# Designing a minibinder against a YkgJ family cysteine cluster protein

The starting design is a 63-residue, three-helix minibinder that sits against a YkgJ family cysteine cluster protein from Thermoprotei. Its third helix covers a largely hydrophobic patch, while arginines on its first two helices meet acidic residues around the edge. All structures and binding outcomes here are computational estimates, and none has been measured.

Target sequence (possibly a single domain): MRYFTWKRDYCTKCGKCCLETEMILLRSDIERIKSLGYDESFFVREIYGYKVLKNANGHCVFYNPLTKKCRIYPARPIGCRLYPIIYDEERGVTVDSYCPLANTVTKDELRRASRIIDKIVDELSRS

Starting binder: MSIREARRLYRRLIDAAIAAGNRREAQRLYEEFVRLARERGASAGQVSQSFWIFWEAIRRMPQ

Predicted complex (target, then binder):
Amino acid sequence: MRYFTWKRDYCTKCGKCCLETEMILLRSDIERIKSLGYDESFFVREIYGYKVLKNANGHCVFYNPLTKKCRIYPARPIGCRLYPIIYDEERGVTVDSYCPLANTVTKDELRRASRIIDKIVDELSRS
Amino acid sequence: MSIREARRLYRRLIDAAIAAGNRREAQRLYEEFVRLARERGASAGQVSQSFWIFWEAIRRMPQ
Repeated sequence: MRYFTWKRDYCTKCGKCCLETEMILLRSDIERIKSLGYDESFFVREIYGYKVLKNANGHCVFYNPLTKKCRIYPARPIGCRLYPIIYDEERGVTVDSYCPLANTVTKDELRRASRIIDKIVDELSRS
Repeated sequence: MSIREARRLYRRLIDAAIAAGNRREAQRLYEEFVRLARERGASAGQVSQSFWIFWEAIRRMPQ
């Protein structure tokens, strides 16, 4: 899904959200990345029953800090594709001001992402 | 101390409290980190990304 077209141009020069990230991975995320040829042990960490994107040397295992590029950008986990729109336990669906592009998120983008995030949160809560 | 450094410290302390079965201490540490982070201007993502998992884990602990 091409949710934030402008995000691709900026994000290949930024990478803030790839530094020490603990992005939750859905089964579909894991299967998609495995289909590229990666073993789960390379990119999945389990924390209290949740599958989480692994870091190495302070950044996501797929992020190259020299080039500032993600090796799997077109196949990124859904959470990475929706960022800076996130789920907060207290506020629900919200925009993360840590991202320099947070101010560019429109009401329509937030509404569309909310439907996706609600399904994700519901799925994660059943476990 | 930066928000990132605080997150790493509290992660270790909460992990230890959970491993010890000390729900009350785990909960106290969780709440302390959230308060500290907000005082330092942490964004929703800086708090939530670290802590939704811990919040769920603590809630599942026996009393």

The target's patch consists of Ile24, Ile47, Tyr48, Tyr50 and Leu124, and its acidic rim includes Glu20, Glu22, Glu89, Glu90 and Asp96. Each step mutates the working design, meaning the best one so far, and is compared with it.

## Step 1: E56M

Binder Glu56, in helix 3, rests against target Tyr50. With methionine there, computed binding is essentially unchanged, so the mutation is not kept. Met56 touches target Tyr50 and also Leu124, but the extra nonpolar contact brings no clear benefit.

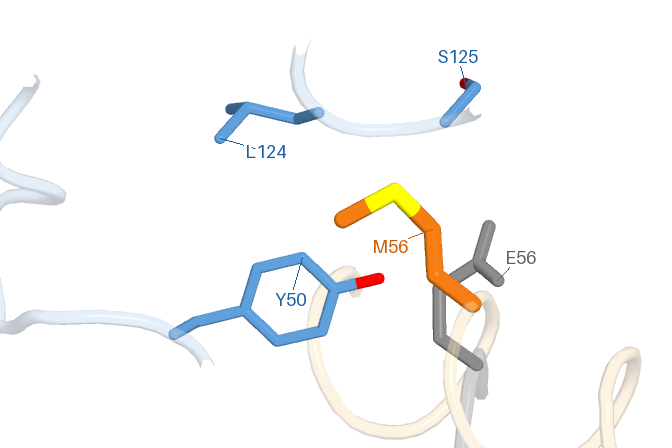
E56M near target Tyr50, Leu124 and Ser125, with the old side chain gray, the new one orange and target residues blue. These views use one predicted model apiece and draw its polar contacts as dashes; the text counts only contacts that most of the models share.

## Step 2: W52F

Binder Trp52, also in helix 3, lies against target Ile24, Tyr50, Glu89 and Leu124. Phenylalanine comes out about level by the score, and the starting design stays. The smaller ring retains target Ile24 and Leu124, which suggests that tryptophan's full bulk is unnecessary.

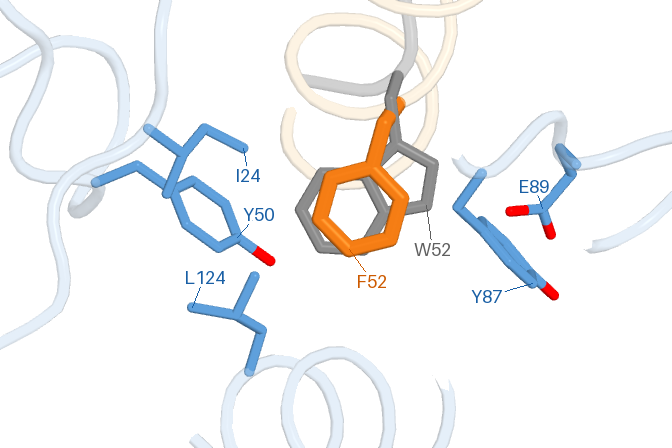
W52F among target Ile24, Tyr50, Glu89 and Leu124.

## Step 3: Q49N + W52F + W55R + E56M

Both earlier mutations return with two more in helix 3, where binder Gln49 hydrogen-bonds to target Thr21 and binder Trp55 leans on target Glu89. The set is predicted to strengthen binding and becomes the working design.

Asn49 hydrogen-bonds to the backbone of target Glu22, and Arg55 forms a salt bridge with target Glu89. Phe52 and Met56 both touch target Tyr50. Since those two made little difference individually, the new polar pairings are plausible contributors, though neither is tested alone.

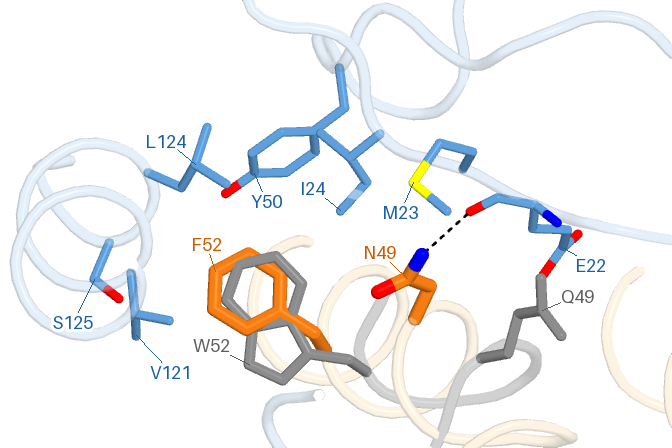
W52F and Q49N beside target Glu22, Ile24, Tyr50 and Leu124.

## Step 4: F54Y

Binder Phe54, in helix 3, sits against target Tyr48. Adding a hydroxyl makes the modelled interaction stronger, and Tyr54 is carried forward. It touches the same target residue, while binder Asn49 loses its backbone hydrogen bond, so the contacts do not explain the gain.

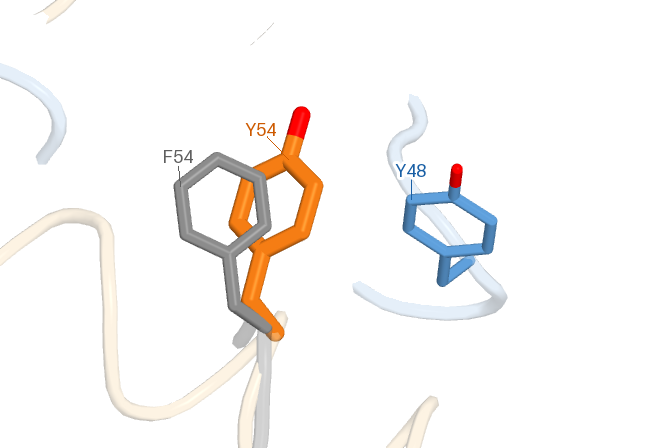
F54Y next to target Tyr48.

## Step 5: I18S + Y54F

Binder Ile18, in helix 1, and Tyr54 both contact target Tyr48. Computed binding drops sharply, and the pair is discarded. Phe54 still reaches the target ring, but Ser18 has no stable contact. Undoing step 4 probably costs something, and removing nonpolar cover from target Tyr48 may add to it.

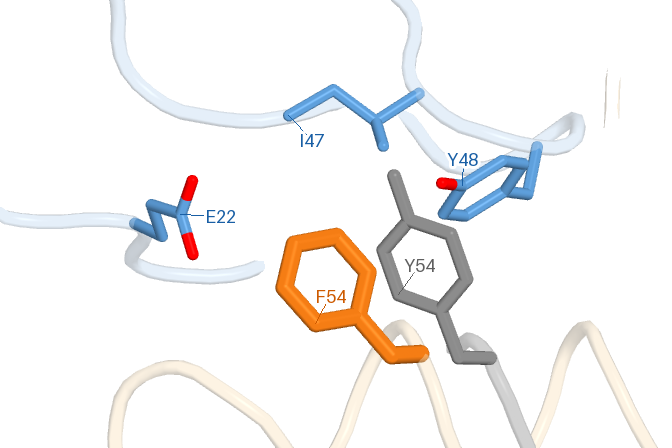
Y54F with target Glu22, Ile47 and Tyr48.

## Step 6: R38Q + A57F

In the working design, binder Arg38 on helix 2 forms salt bridges with target Asp88 and Glu90, and binder Ala57 on helix 3 touches target Tyr48. The variant is inferior by the score and is dropped.

Gln38 offers only a neutral hydrogen bond to target Glu90. Phe57 contacts target Tyr48, but binder Ile53 no longer does. Lost charge pairing, crowding by the ring, or both could be responsible.

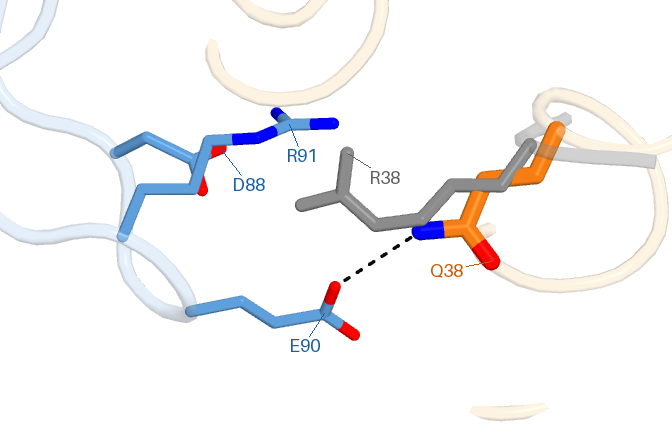
R38Q near target Asp88, Glu90 and Arg91.

## Step 7: I14M + S50T

Binder Ile14, in helix 1, has no stable target contact, and Ser50, in helix 3, only grazes target Glu22. Computed binding goes up, and both mutations join the working design.

Met14 stays off the target, whereas Thr50 hydrogen-bonds to target Glu22 and binder Asn49 regains its bond to that residue's backbone. Better anchoring there is a reasonable explanation, although Met14 could help indirectly.

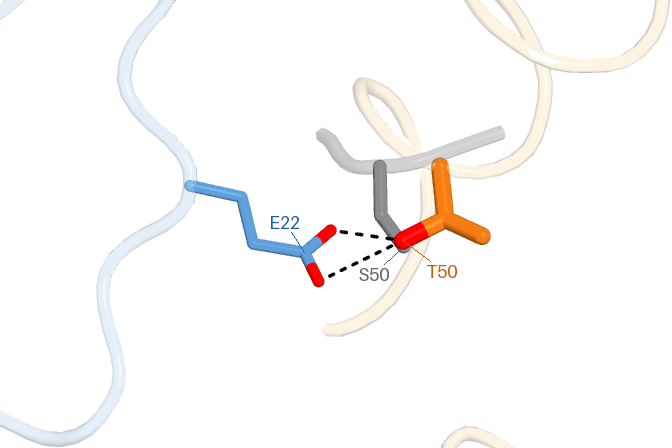
S50T beside target Glu22.

## Step 8: Y54E

Binder Tyr54, lying against target Tyr48, becomes glutamate. The modelled interaction gets much weaker, so tyrosine stays. Glu54 still touches target Tyr48 but brings a negative charge close to target Glu22, and the binder shifts its pose. Repulsion and the loss of the aromatic ring probably both hurt.

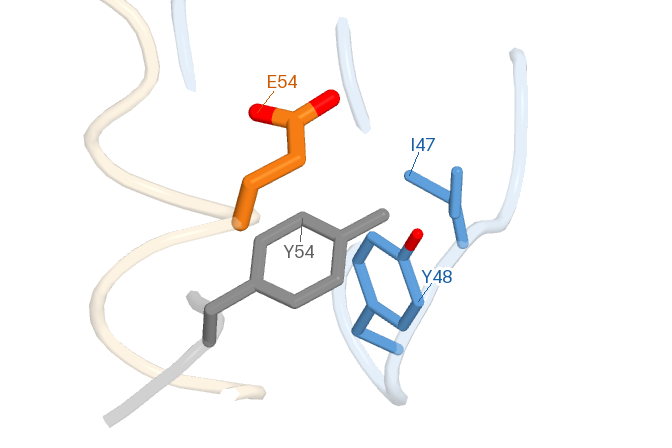
Y54E near target Ile47 and Tyr48.

## Step 9: A6I + V47L

Neither binder Ala6 in helix 1 nor Val47 in helix 3 holds a lasting contact with the target. The pair is superior by the score and is adopted. The new side chains also stay off the target, so interface contacts give no explanation. Larger hydrophobic residues might improve the binder's own packing.

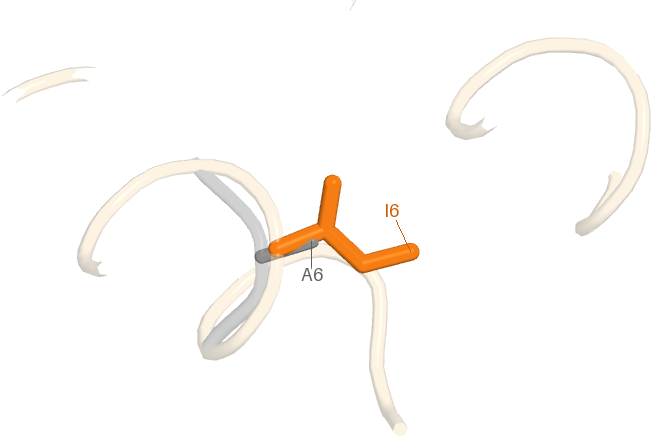
A6I, with no target residue close enough to be drawn.

## Step 10: R38M + I53Y

Binder Arg38 pairs with target Asp88 and Glu90, while Ile53 in helix 3 nestles among target Ile24, Ile47, Tyr48 and Tyr50. These mutations are predicted to weaken binding and are not kept.

Met38 lets go of the target. Tyr53 hydrogen-bonds to target Glu22 and reaches Val52, but gives up Ile24. As in step 6, the missing salt bridges are a suspect, though tyrosine may also fit the patch less well.

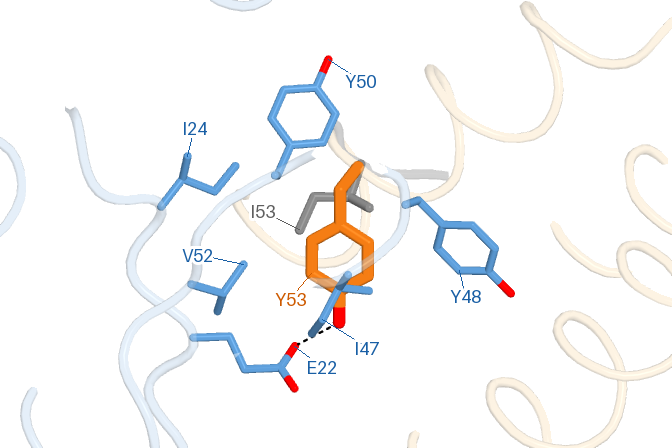
I53Y among target Glu22, Ile24, Ile47, Tyr48, Tyr50 and Val52.

## Step 11: E31D

Binder Glu31, in helix 2, makes no regular target contact. Shortening it leaves computed binding about where it was, and the working design keeps glutamate. Asp31 has the same charge and likewise stays clear of the interface.

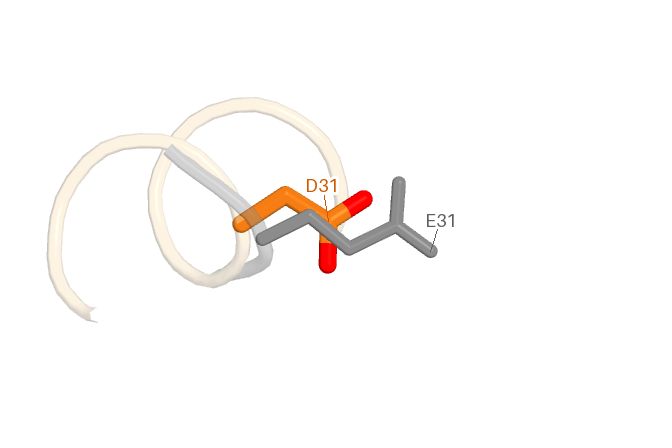
E31D, with no target residue near enough to show.

## Step 12: G45I + N49L

The backbone of binder Gly45, in the loop before helix 3, hydrogen-bonds to target Asp96. Binder Asn49 bonds to the backbone of target Glu22 and touches Ile24. Computed binding falls steeply, and both mutations are rejected.

Ile45 now contacts target Tyr83, and Leu49 contacts target Glu22 and Val52, but the hydrogen bonds are gone. Nonpolar contact seems a poor substitute here, and a branched residue may also strain the loop.

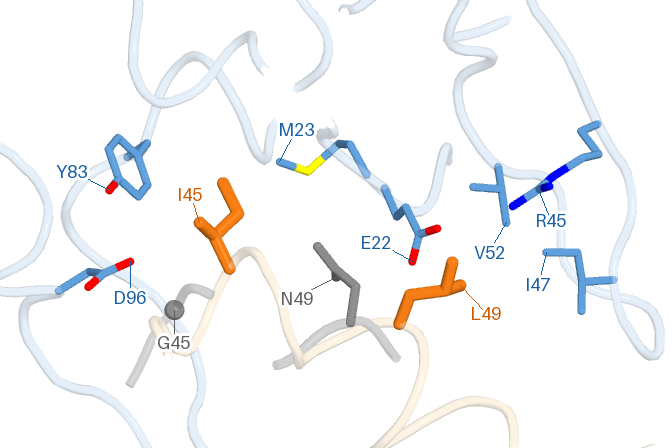
N49L and G45I with target Glu22, Val52, Tyr83 and Asp96.

## Step 13: F52E + Y54I

Binder Phe52 rests on target Tyr50 and Leu124, and binder Tyr54 on target Tyr48. Replacing both rings is far inferior by the score, so they remain.

The pose shifts, and binder Arg38 loses its salt bridges. Ile54 still touches target Tyr48, but Glu52 only brushes target Tyr87 and Asp88. A carboxylate is probably ill-suited to a hydrophobic patch bordered by acids, though Y54I may share the blame.

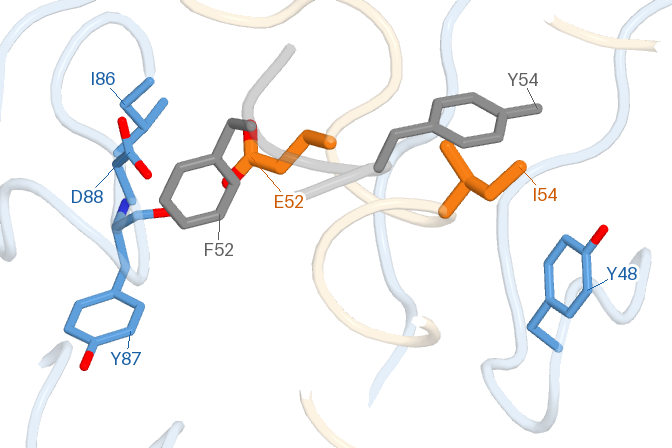
F52E and Y54I near target Tyr48, Tyr87 and Asp88, with the old binder laid onto the new pose.

## Step 14: R7F + R60L

Binder Arg7, in helix 1, forms salt bridges with target Glu20 and Glu22. Binder Arg60, in helix 3, hydrogen-bonds to target Tyr50 and to the backbone of Leu124, Ser125 and Ser127. The modelled interaction becomes far weaker, and both arginines are retained.

Phe7 has no stable contact, and Leu60 scarcely reaches target Ser127. Neither side chain can donate hydrogen bonds, so the likely cost is the loss of polar anchors at both sites.

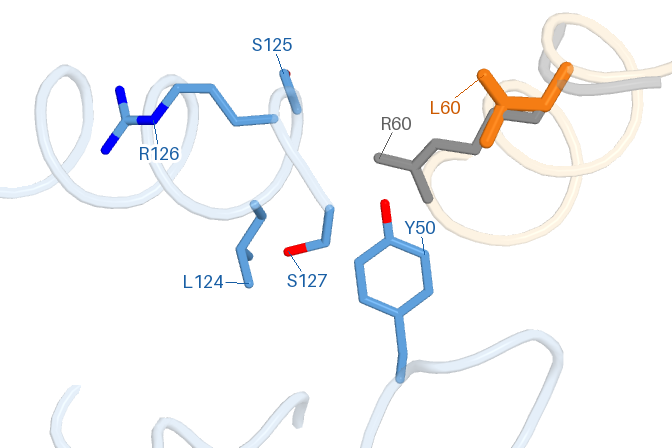
R60L beside target Tyr50, Leu124, Ser125 and Ser127.

## Step 15: I53L + M56R

Binder Ile53 sits in the hydrophobic patch, and Met56 touches target Tyr50 and Ser125. The pair is predicted to weaken binding greatly and is set aside.

Arg56 gains a salt bridge with target Glu89 and a hydrogen bond to Ser125. However, Leu53 misses target Tyr48, and binder Thr50 loses its hydrogen bond to target Glu22. Either mutation might unsettle helix 3, and the new salt bridge does not rescue the design.

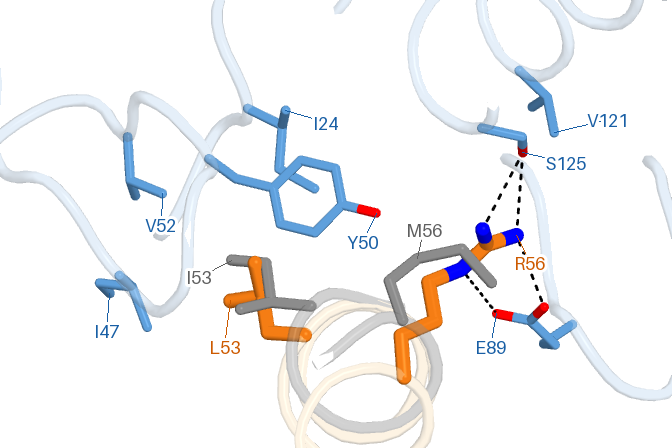
I53L and M56R among target Ile24, Ile47, Tyr50, Glu89 and Ser125.

## Step 16: R4K + F52V

Binder Arg4, in helix 1, pairs with target Glu20, while Phe52 covers target Tyr50 and Leu124. Computed binding goes down a long way, and the working design stands.

Lys4 preserves the salt bridge. Val52 touches target Ile24 and Tyr50 but not Leu124, and binder Ile53 loses target Tyr48 and Tyr50. An undersized residue at binder position 52 is the likelier cause, although it is not isolated.

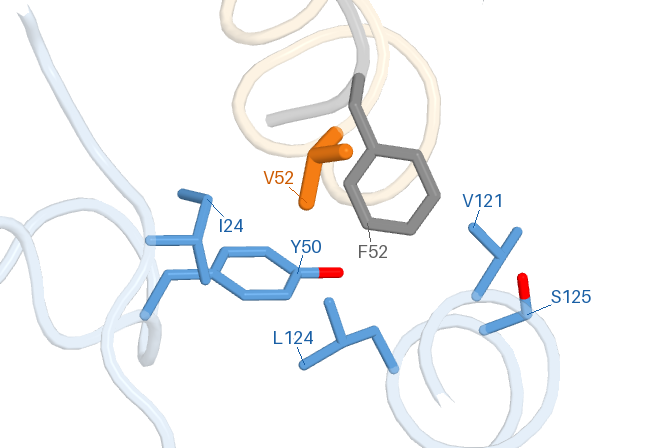
F52V near target Ile24, Tyr50 and Leu124.

## Step 17: I18M + R60F

Binder Ile18 touches target Tyr48, and Arg60 bonds to target Tyr50 and the C-terminal backbone. The modelled interaction gets weaker, so neither mutation is kept. Met18 maintains its contact, while Phe60 lies against target Ser125 and Ser127 without hydrogen bonding. As in step 14, losing those bonds probably matters.

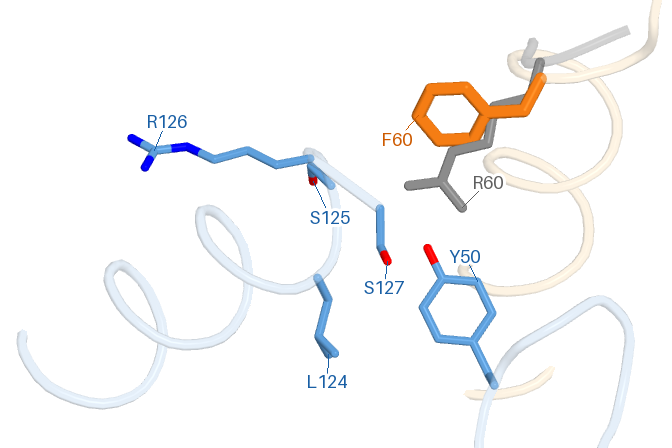
R60F with target Tyr50, Leu124, Ser125 and Ser127.

## Step 18: R38H + S43L + Q46K + M56L

Binder Arg38 pairs with target Asp88 and Glu90, and Met56 touches target Tyr50 and Ser125. In the binder's loop, Ser43 hydrogen-bonds to target Asp96 and touches Tyr98, while Gln46 skims Asp96. The combination is much inferior by the score and is discarded.

His38 touches target Glu90 without a salt bridge. Leu43 moves to target Arg91, and Lys46 to target Glu20. Leu56 keeps methionine's partners, but binder Arg60 loses some backbone hydrogen bonds. The lost polar links could explain the drop, with no single mutation identifiable as the cause.

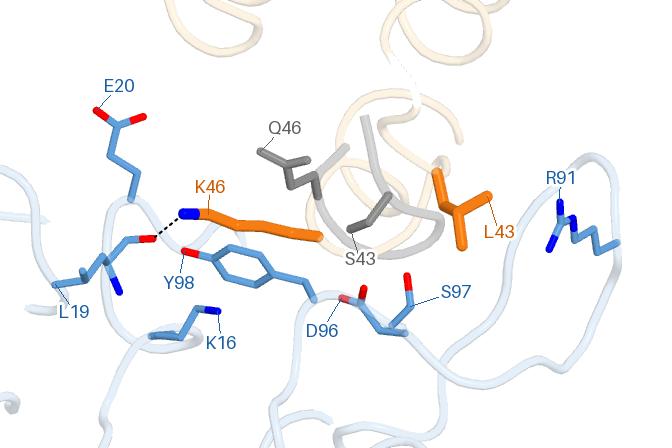
Q46K and S43L near target Glu20, Arg91, Asp96 and Tyr98.

## The final design

The best design is the one from step 9, carrying A6I + I14M + V47L + Q49N + S50T + W52F + F54Y + W55R + E56M. Its computed binding is far stronger than the start's, and its interface is predicted with confidence.

Final binder: MSIREIRRLYRRLMDAAIAAGNRREAQRLYEEFVRLARERGASAGQLSNTFFIYRMAIRRMPQ

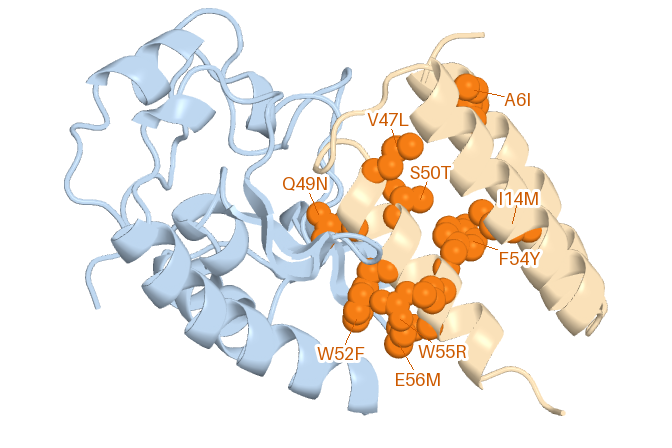
The whole final complex, with the target pale blue, the binder pale orange and side chains that differ from the start as orange spheres.

## What this target wants

On the hydrophobic patch, the predictions favor an aromatic residue at binder position 52, isoleucine at 53 and tyrosine at 54, with nonpolar Ile18 helping to cover target Tyr48. Position 54 has the cleanest evidence, since it was mutated alone. Most other preferences are inferred from combined mutations.

Around the rim, they favor positive charge and hydrogen bonding. Binder Arg4, Arg7 and Arg11 meet target Glu20 and Glu22, binder Arg38 meets target Asp88 and Glu90, and binder Arg55 meets target Glu89. Small polar residues at binder 49 and 50 engage target Glu22, binder Ser43 and Gly45 hold target Asp96, and binder Arg60 secures the target's C-terminus.

The predictions argue against acids at binder 52 or 54, a small side chain at 18 or 52, and trading polar anchors for hydrophobic bulk. Positions off the interface also deserve attention, since the larger hydrophobic pair at binder 6 and 47 improves computed binding without a steady target contact.